# Minibinder substitutions against a double zinc ribbon domain-containing protein

The target was a double zinc ribbon domain-containing protein from Bacteria candidate phyla.

Target sequence: MWKEWALAFVDLLFPPFCPLCRARLDEGRRDPLCGPCWDGLERLPPPYCRTCGRPFPAFEGGRPVEGSPCEACRRRRPPFGYARAAAVYGERVREAVHALKFKGKTALARPLGDLLAEAGSAMLAVGAVDCLVPVPLHPSREAERGFNQSVLLANRVGRRWGVPVEPRALRRRRPTLSQTDLDAERRRANVRGAFTLSRSAAVEGRHVLLIDDVFTTGATVAECARVLLEAGASAVGVLTLARVP

Starting binder sequence: DINSLFRGMSIEQLEAFFRTLLGLARSPAVRDDIEDGARRIIRNKRESGGENSDNDLDDMRALAYDAIEDLP

In silico complex, binder last:
């Protein structure tokens, strides 16, 4: 009761607008993303690869076996135990990620983090996760941007789940090239050795969930997972806002 | 009209706003978010020398919601 009055007062002072399209939102709306923008975030449909979360294509006459690894994961097993994405990296999701990363619309971290937490609760055993580790930016990029979007997302998920966030568990010690045309082997080479564990990180025996915004080939999160596992983590999972199918 | 007043808040007024939110927030996670947001928004104000941006106002609203929801 009194909280509803306090929130209405906040809405009077700060009228709620959608950070993507600037449409006026209903008063008292906790999630600032408007309905059309929210509905346009295409969720990742099952079935998907047990390991990397790649969605299986539709298939004449039958369905893929639920819980199966995809062909790529059978050939080359990634170091992480599982990866899950909340959404397909489609047009609206791309716009939202771009606005968060490059337009400084950090208020988006709340609805996008809520989407991520909701998807994670549906797709993985949250109770088994001991901590969240956001994928780090290089310090120069973080200084330039003023934030790390993966930290913002992880903080929101951690609050929703009651799971601690370790934002400094990993460090990116060299900048990596952004090369969208690189094949999978070159992408793995590009990130090899780029990450290190912080001296104070306590990951031994823990189930760590890596948080990032977009999963493409998985090379970045695979290298992060390798570092965590070598340091004694008992399990490493990956949760991203979006993936390329 | 009221929105224009918040666009013009000084660094001292921003500090008072965030101090008020920290007085409301209970959980360490919410308090950390408020402190991080305060540092970012005040830095943005110093660097721009102008009005608070739409992005920063959106963040201030979200932080106020978080602080109020954190109360018992």
């Amino acid at each position: 009761m009194w909280k509803e009055w306090a929130l209405a007062f906040v809405d009077l002072l700060f009228p709620p607008f959608c950070p993507l399209c600037r449409a006026r939102l209903d008063e008292g709306r906790r999630d600032p993303l408007c309905g059309p923008c929210w509905d346009g975030l295409e969720r990742l449909p099952p079935p998907y690869c047990r390991t990397c979360g790649r969605p299986f294509p539709a298939f004449e006459g039958g369905r893929p076996v639920e819980g199966s690894p995809c062909e790529a994961c059978r050939r080359r097993r990634p170091p992480f135990g599982y990866a899950r994405a909340a959404a397909v990296y489609g047009e609206r999701v791309r716009e939202a990620v771009h606005a968060l990363k490059f337009k400084g619309k950090t208020a988006l971290a709340r609805p996008l983090g809520d989407l991520l937490a909701e998807a994670g609760s549906a797709m993985l055993a949250v109770g088994a996760v001991d901590c969240l580790v956001p994928v780090p930016l290089h310090p120069s990029r973080e200084a330039e941007r003023g934030f790390n979007q993966s930290v913002l997302l992880a903080n929101r998920v951690g609050r929703r789940w009651g799971v601690p966030v370790e934002p400094r568990a990993l460090r990116r010690r060299r900048p990596t090239l952004s090369q969208t045309d690189l094949d999978a082997e070159r992408r793995r080479a590009n990130v090899r050795g780029a990450f290190t564990l912080s001296r104070s990180a306590a990951v031994e025996g823990r189930h760590v969930l890596l948080i990032d915004d977009v999963f493409t080939t998985g090379a970045t999160v695979a290298e992060c997972a390798r570092v965590l596992l070598e340091a004694g983590a008992s399990a490493v999972g990956v949760l991203t806002l979006a993936r390329v199918p | 009209d009221i929105n224009s007043l918040f666009r013009g808040m000084s660094i001292e007024q921003l500090e008072a706003f965030f101090r008020t939110l920290l007085g409301l927030a209970r959980s360490p996670a919410v308090r950390d978010d408020i402190e991080d947001g305060a540092r970012r928004i005040i830095r943005n104000k110093r660097e721009s020398g102008g009005e608070n941006s739409d992005n920063d106002l959106d963040d201030m609203r979200a932080l106020a919601y978080d602080a109020i929801e954190d109360l018992p």

All structures and binding outcomes here were predicted by computer, not measured.

## Around the target's hydrophobic face

The first mutant changed binder phenylalanine 6 to leucine and leucine 71 to alanine. In helix 1, Phe6 had rested against target Leu13 and Phe14. In the tail, Leu71 had contacted target Trp2 and hydrogen-bonded through its backbone to target Lys3. Carrying both substitutions, the binder formed a stronger predicted interaction than the starting design, and this mutant became the baseline.

The smaller residues kept those contacts, and binder Ile68 now reached target Trp2. Less bulk may have let the surfaces settle together, though neither substitution could be credited alone.

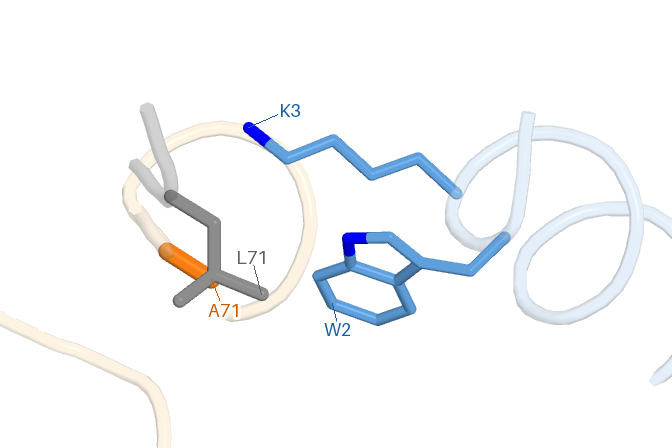
Leucine 71 to alanine near target Trp2 and Lys3, with the old binder laid onto the new pose (old side chain gray, new one orange, target residues blue). Dashes in these pictures mark polar contacts in a single prediction; a bond that most other predictions lack is treated as absent in the text.

Binder alanine 64, which lay in helix 4 against target Val10, was changed to isoleucine. Introduced into the baseline, the substitution produced a loss in predicted binding and was dropped. The mutant could not be placed on the target with confidence, so its contacts were unknown. A branched side chain may have been too bulky here.

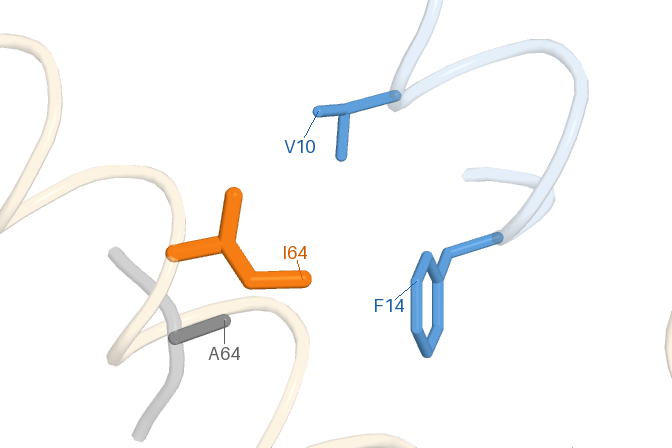
Alanine 64 to isoleucine beside target Val10 and Phe14.

Next came binder arginine 61 to methionine. This helix 4 arginine had formed a salt bridge with target Asp11, hydrogen-bonded to the backbone of target Phe14, and lain against Phe14 and Pro16. In the methionine mutant, the binder's modelled hold was far weaker, so Arg61 stayed. No reliable pose emerged. Methionine is long and flexible but lacks arginine's charged, hydrogen-bonding tip, which suggested that nonpolar contact alone was insufficient.

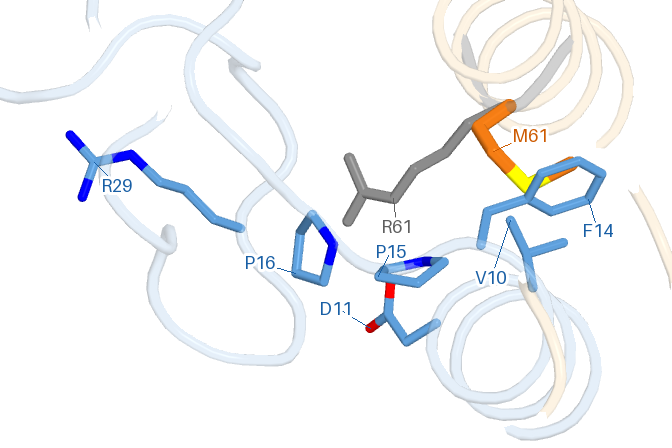
Arginine 61 to methionine, laid onto the earlier design's pose, near target Asp11, Phe14 and Pro16.

Binder asparagine 3, which only grazed target Leu13 and Pro15, was changed to proline. The mutant's predicted affinity seemed about the same as the baseline's, and Asn3 was retained. The proline settled against target Pro15. The first turn of a helix often tolerates proline, and this peripheral contact apparently added little.

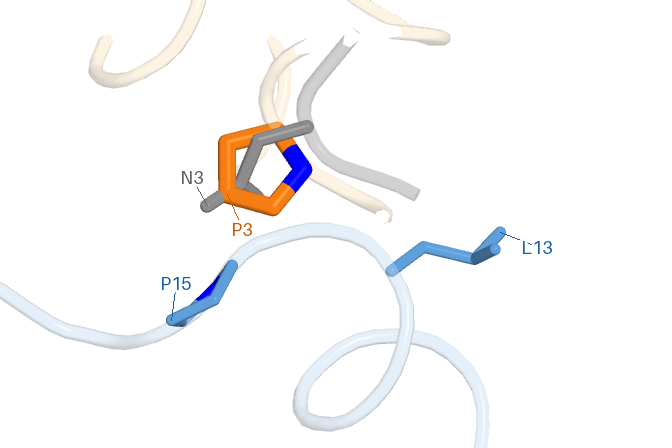
Asparagine 3 to proline beside target Leu13 and Pro15.

## Polar contacts along binder helices 3 and 4

In helix 4, binder aspartate 59 was changed to threonine. The aspartate had sat against target Thr106, hydrogen-bonding to it and to the backbone of target Ala107. With threonine, the binder formed a stronger computed interaction, and the mutant became the baseline.

Thr59 kept only the hydrogen bond to target Thr106. Elsewhere, binder Asp32 gained a hydrogen bond to target Asn155, and binder Arg40 met target Gly146 and bonded to its backbone, while binder Glu69 lost its salt bridge to target Arg30. A neutral hydroxyl probably cost less to shield from water than a carboxylate.

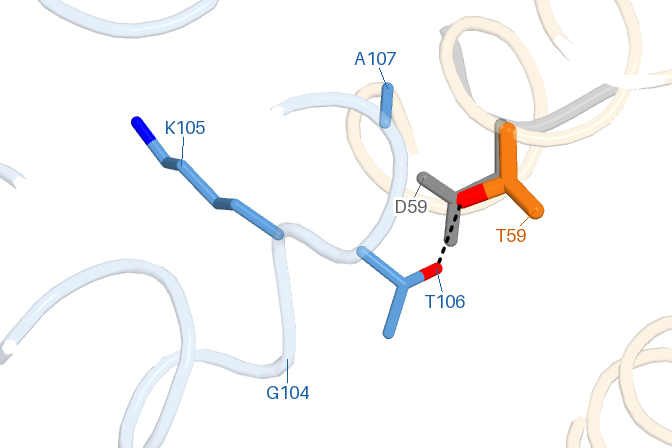
Aspartate 59 to threonine beside target Gly104, Lys105, Thr106 and Ala107.

Binder leucine 6 to phenylalanine was then paired with aspartate 70 to asparagine. Leu6 had contacted target Leu13 and Phe14, and Asp70, late in helix 4, had formed a salt bridge with target Arg159. Together the substitutions produced a large loss in predicted binding, and neither was kept.

Phe6 touched the same partners, but Asn70 only brushed target Arg159, and the hydrogen bonds from binder Asp32 and Arg40 to target Asn155 and Gly146 disappeared. The lost charge pair, the restored ring or both could have been responsible.

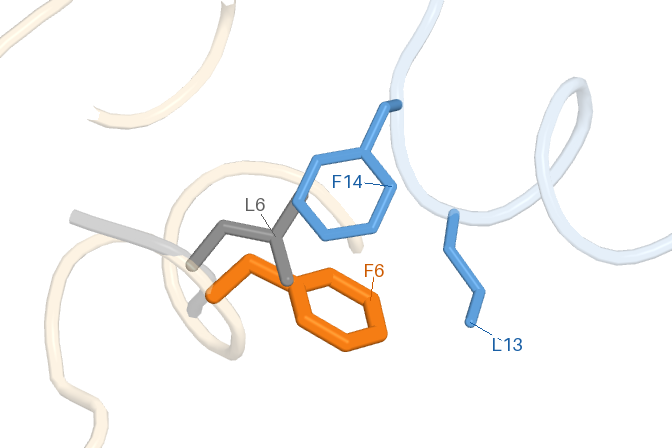
Leucine 6 to phenylalanine beside target Leu13 and Phe14.

In helix 3, binder aspartate 36 was changed to serine. The aspartate had made only glancing contact with target Gly146, Phe147 and Leu152. In this mutant, the binder's predicted hold was far stronger, and Ser36 joined the baseline. Serine merely skimmed target Gly146, so the contacts did not explain the gain. One possibility was relief from holding an unpaired charge beside a largely nonpolar surface.

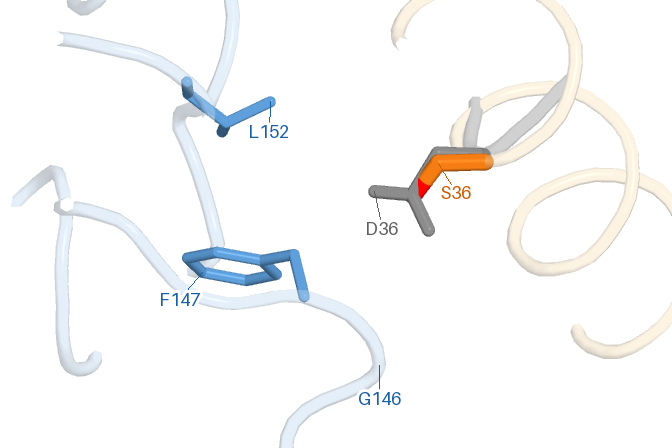
Aspartate 36 to serine near target Gly146, Phe147 and Leu152.

Another mutant combined binder serine 36 to tyrosine with arginine 61 to aspartate. Ser36 had lain at the edge of target Gly146, and Arg61, in this baseline, simply rested on target Phe14 and Pro16. The mutant's computed affinity appeared far lower, and it was set aside.

Tyr36 hydrogen-bonded to target Glu142 and covered target Phe147, Val151 and Leu152, while Asp61 retained only target Phe14. Among other shifts, binder Asp70 lost its salt bridge to target Arg159. An acid near target Asp11 may have been repelled, but the tyrosine's effect could not be separated.

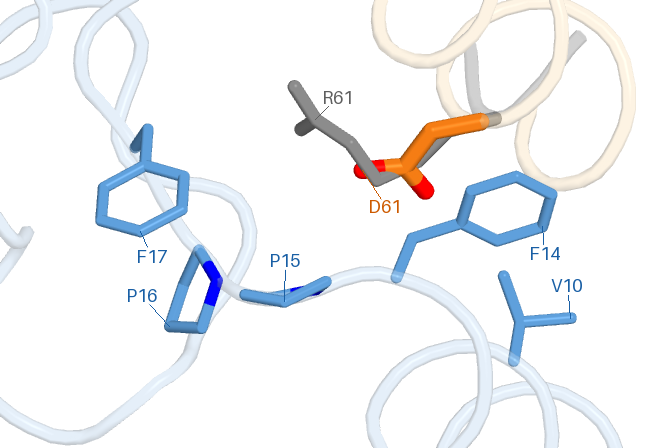
Arginine 61 to aspartate near target Val10, Phe14 and Pro16.

Binder asparagine 3 to aspartate was tested with alanine 29 to aspartate. Asn3 had lightly touched target Leu13 and Pro15, and Ala29, in helix 3, had sat against target Asn155. Carrying both, the binder formed a far weaker modelled interaction, and the baseline stood. Asp3 had no stable partner, whereas Asp29 stayed against target Asn155. Neither acid found a salt bridge, so either could have brought an uncompensated cost.

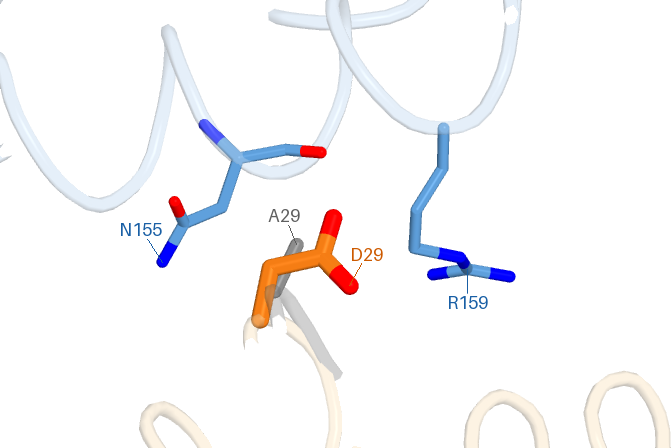
Alanine 29 to aspartate near target Asn155 and Arg159.

Binder threonine 59, hydrogen-bonded to target Thr106, was changed to serine. The substitution produced essentially no net change in predicted binding, and Thr59 remained. Serine made the same bond, suggesting that the hydroxyl mattered more than threonine's methyl group.

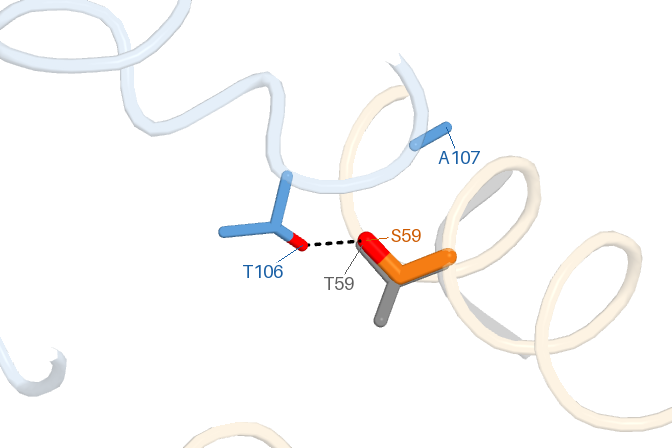
Threonine 59 to serine beside target Thr106 and Ala107.

## The binder's tail and helix 3

The binder's terminal proline 72, in faint contact with target Trp2 and Lys3, was changed to tryptophan. In this mutant, the expected hold on the target was weaker, and proline was kept. Trp72 spread over target Trp2, Lys3 and Ala6, but binder Ile68 lost contact with the first two, and binder Glu69 lost its backbone hydrogen bond to target Lys3. The ring seemed to displace more useful interactions than it supplied.

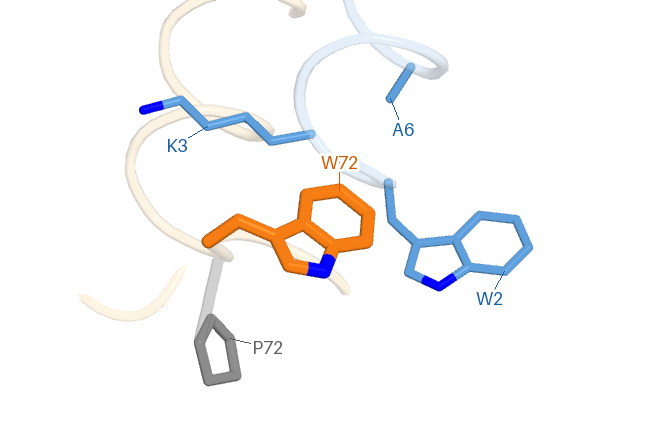
Proline 72 to tryptophan near target Trp2, Lys3 and Ala6, with the old binder laid onto the new pose.

Binder alanine 29, resting on target Asn155, was changed to tyrosine. The mutant's predicted affinity came out lower than the baseline's, so it was not adopted. Tyr29 contacted target Asn155, Gly158, Arg159, Pro164 and Val165, and hydrogen-bonded to the target backbone at Val163 and Val165. However, binder Tyr65 lost contact with target Arg110. Accommodating the ring may have disturbed the fit of helix 4.

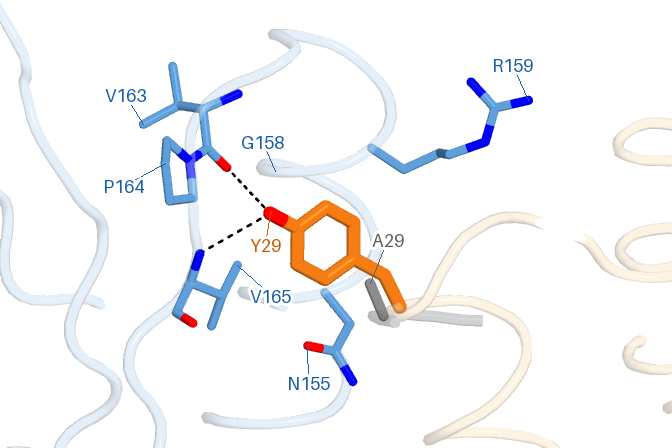
Alanine 29 to tyrosine among target Asn155, Arg159, Val163 and Val165.

Binder alanine 71 was changed to tryptophan. The alanine had touched target Trp2 and bonded through its backbone to target Lys3. With tryptophan, the binder formed a weaker computed interaction, and Ala71 stayed. The backbone bond survived, but neither Trp71 nor binder Ile68 lay against target Trp2. As with leucine here, bulk probably kept Ile68 from that ring.

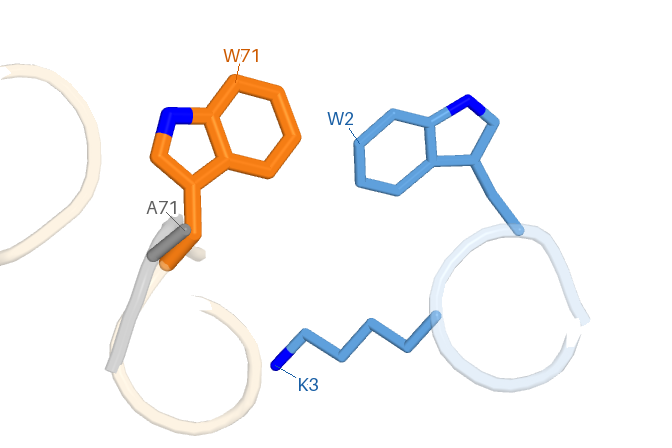
Alanine 71 to tryptophan beside target Trp2 and Lys3.

In helix 3, binder valine 30, which leaned on target Arg159, was changed to glutamine. Introduced into the baseline, this produced a large loss in modelled binding and was discarded. Gln30 made no lasting target contact, and binder Asp66 picked up a salt bridge to target Arg159. Compact, nonpolar valine likely suited the arginine's aliphatic stem better than a flexible amide did.

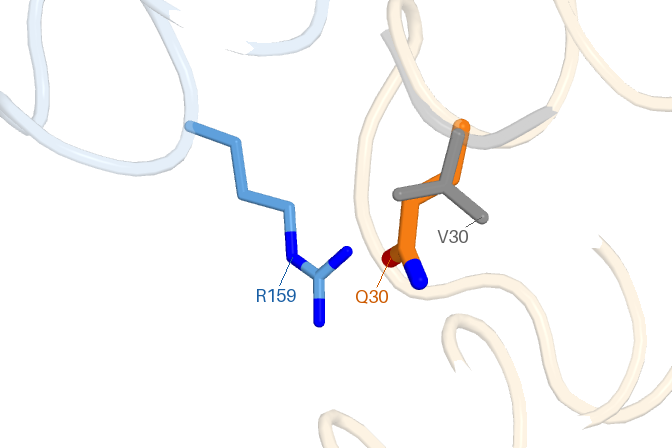
Valine 30 to glutamine near target Arg159.

Binder aspartate 33, which touched and hydrogen-bonded to target Asn155, was changed to alanine. In this mutant, the binder's predicted hold was far weaker, and Asp33 was retained. Ala33 had no steady partner, and binder Val30, Asp32 and Arg40 lost contacts with target Arg159, Asn155 and Thr106, respectively. New interactions, including a salt bridge from binder Asp54 to target Arg22, did not compensate. Asp33 probably helped to position helix 3.

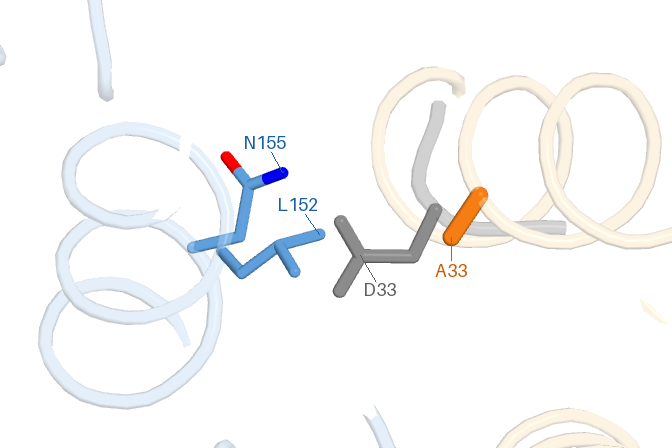
Aspartate 33 to alanine near target Leu152 and Asn155.

## The whole interface

The best design carried phenylalanine 6 to leucine, aspartate 36 to serine, aspartate 59 to threonine and leucine 71 to alanine. Its predicted binding was far stronger than the starting design's, and its interface was modelled with confidence.

Final binder sequence: DINSLLRGMSIEQLEAFFRTLLGLARSPAVRDDIESGARRIIRNKRESGGENSDNDLDTMRALAYDAIEDAP

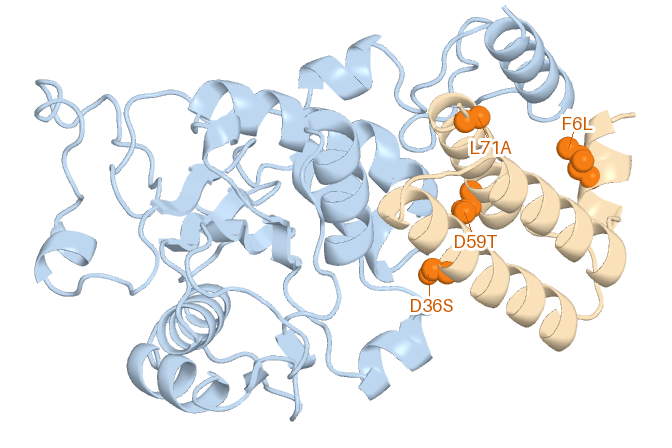
The final complex, with the target pale blue, the binder pale orange and side chains that differ from the start as orange spheres.

On the target's hydrophobic face, the predictions favored a binder with small Ala64 against target Val10 and long, positively charged Arg61 over target Phe14 and Pro16. Binder Leu6 and Ala71 were favored as a pair. Binder Tyr65 and Ile68 also contacted this face broadly, though neither was varied.

In binder helix 3, the predictions favored small Ala29, nonpolar Val30, hydrogen-bonding Asp33 and small, neutral Ser36. In helix 4 they favored a small hydroxyl residue at position 59, facing target Thr106. Binder Asp66, Glu69 and Asp70 paired with target arginines, but none was tested alone.

The predictions disfavored acids at binder positions 36 and 59, bulky residues at 29, 64, 71 and 72 even where they added contacts, and the tested replacements of Val30, Asp33 and Arg61.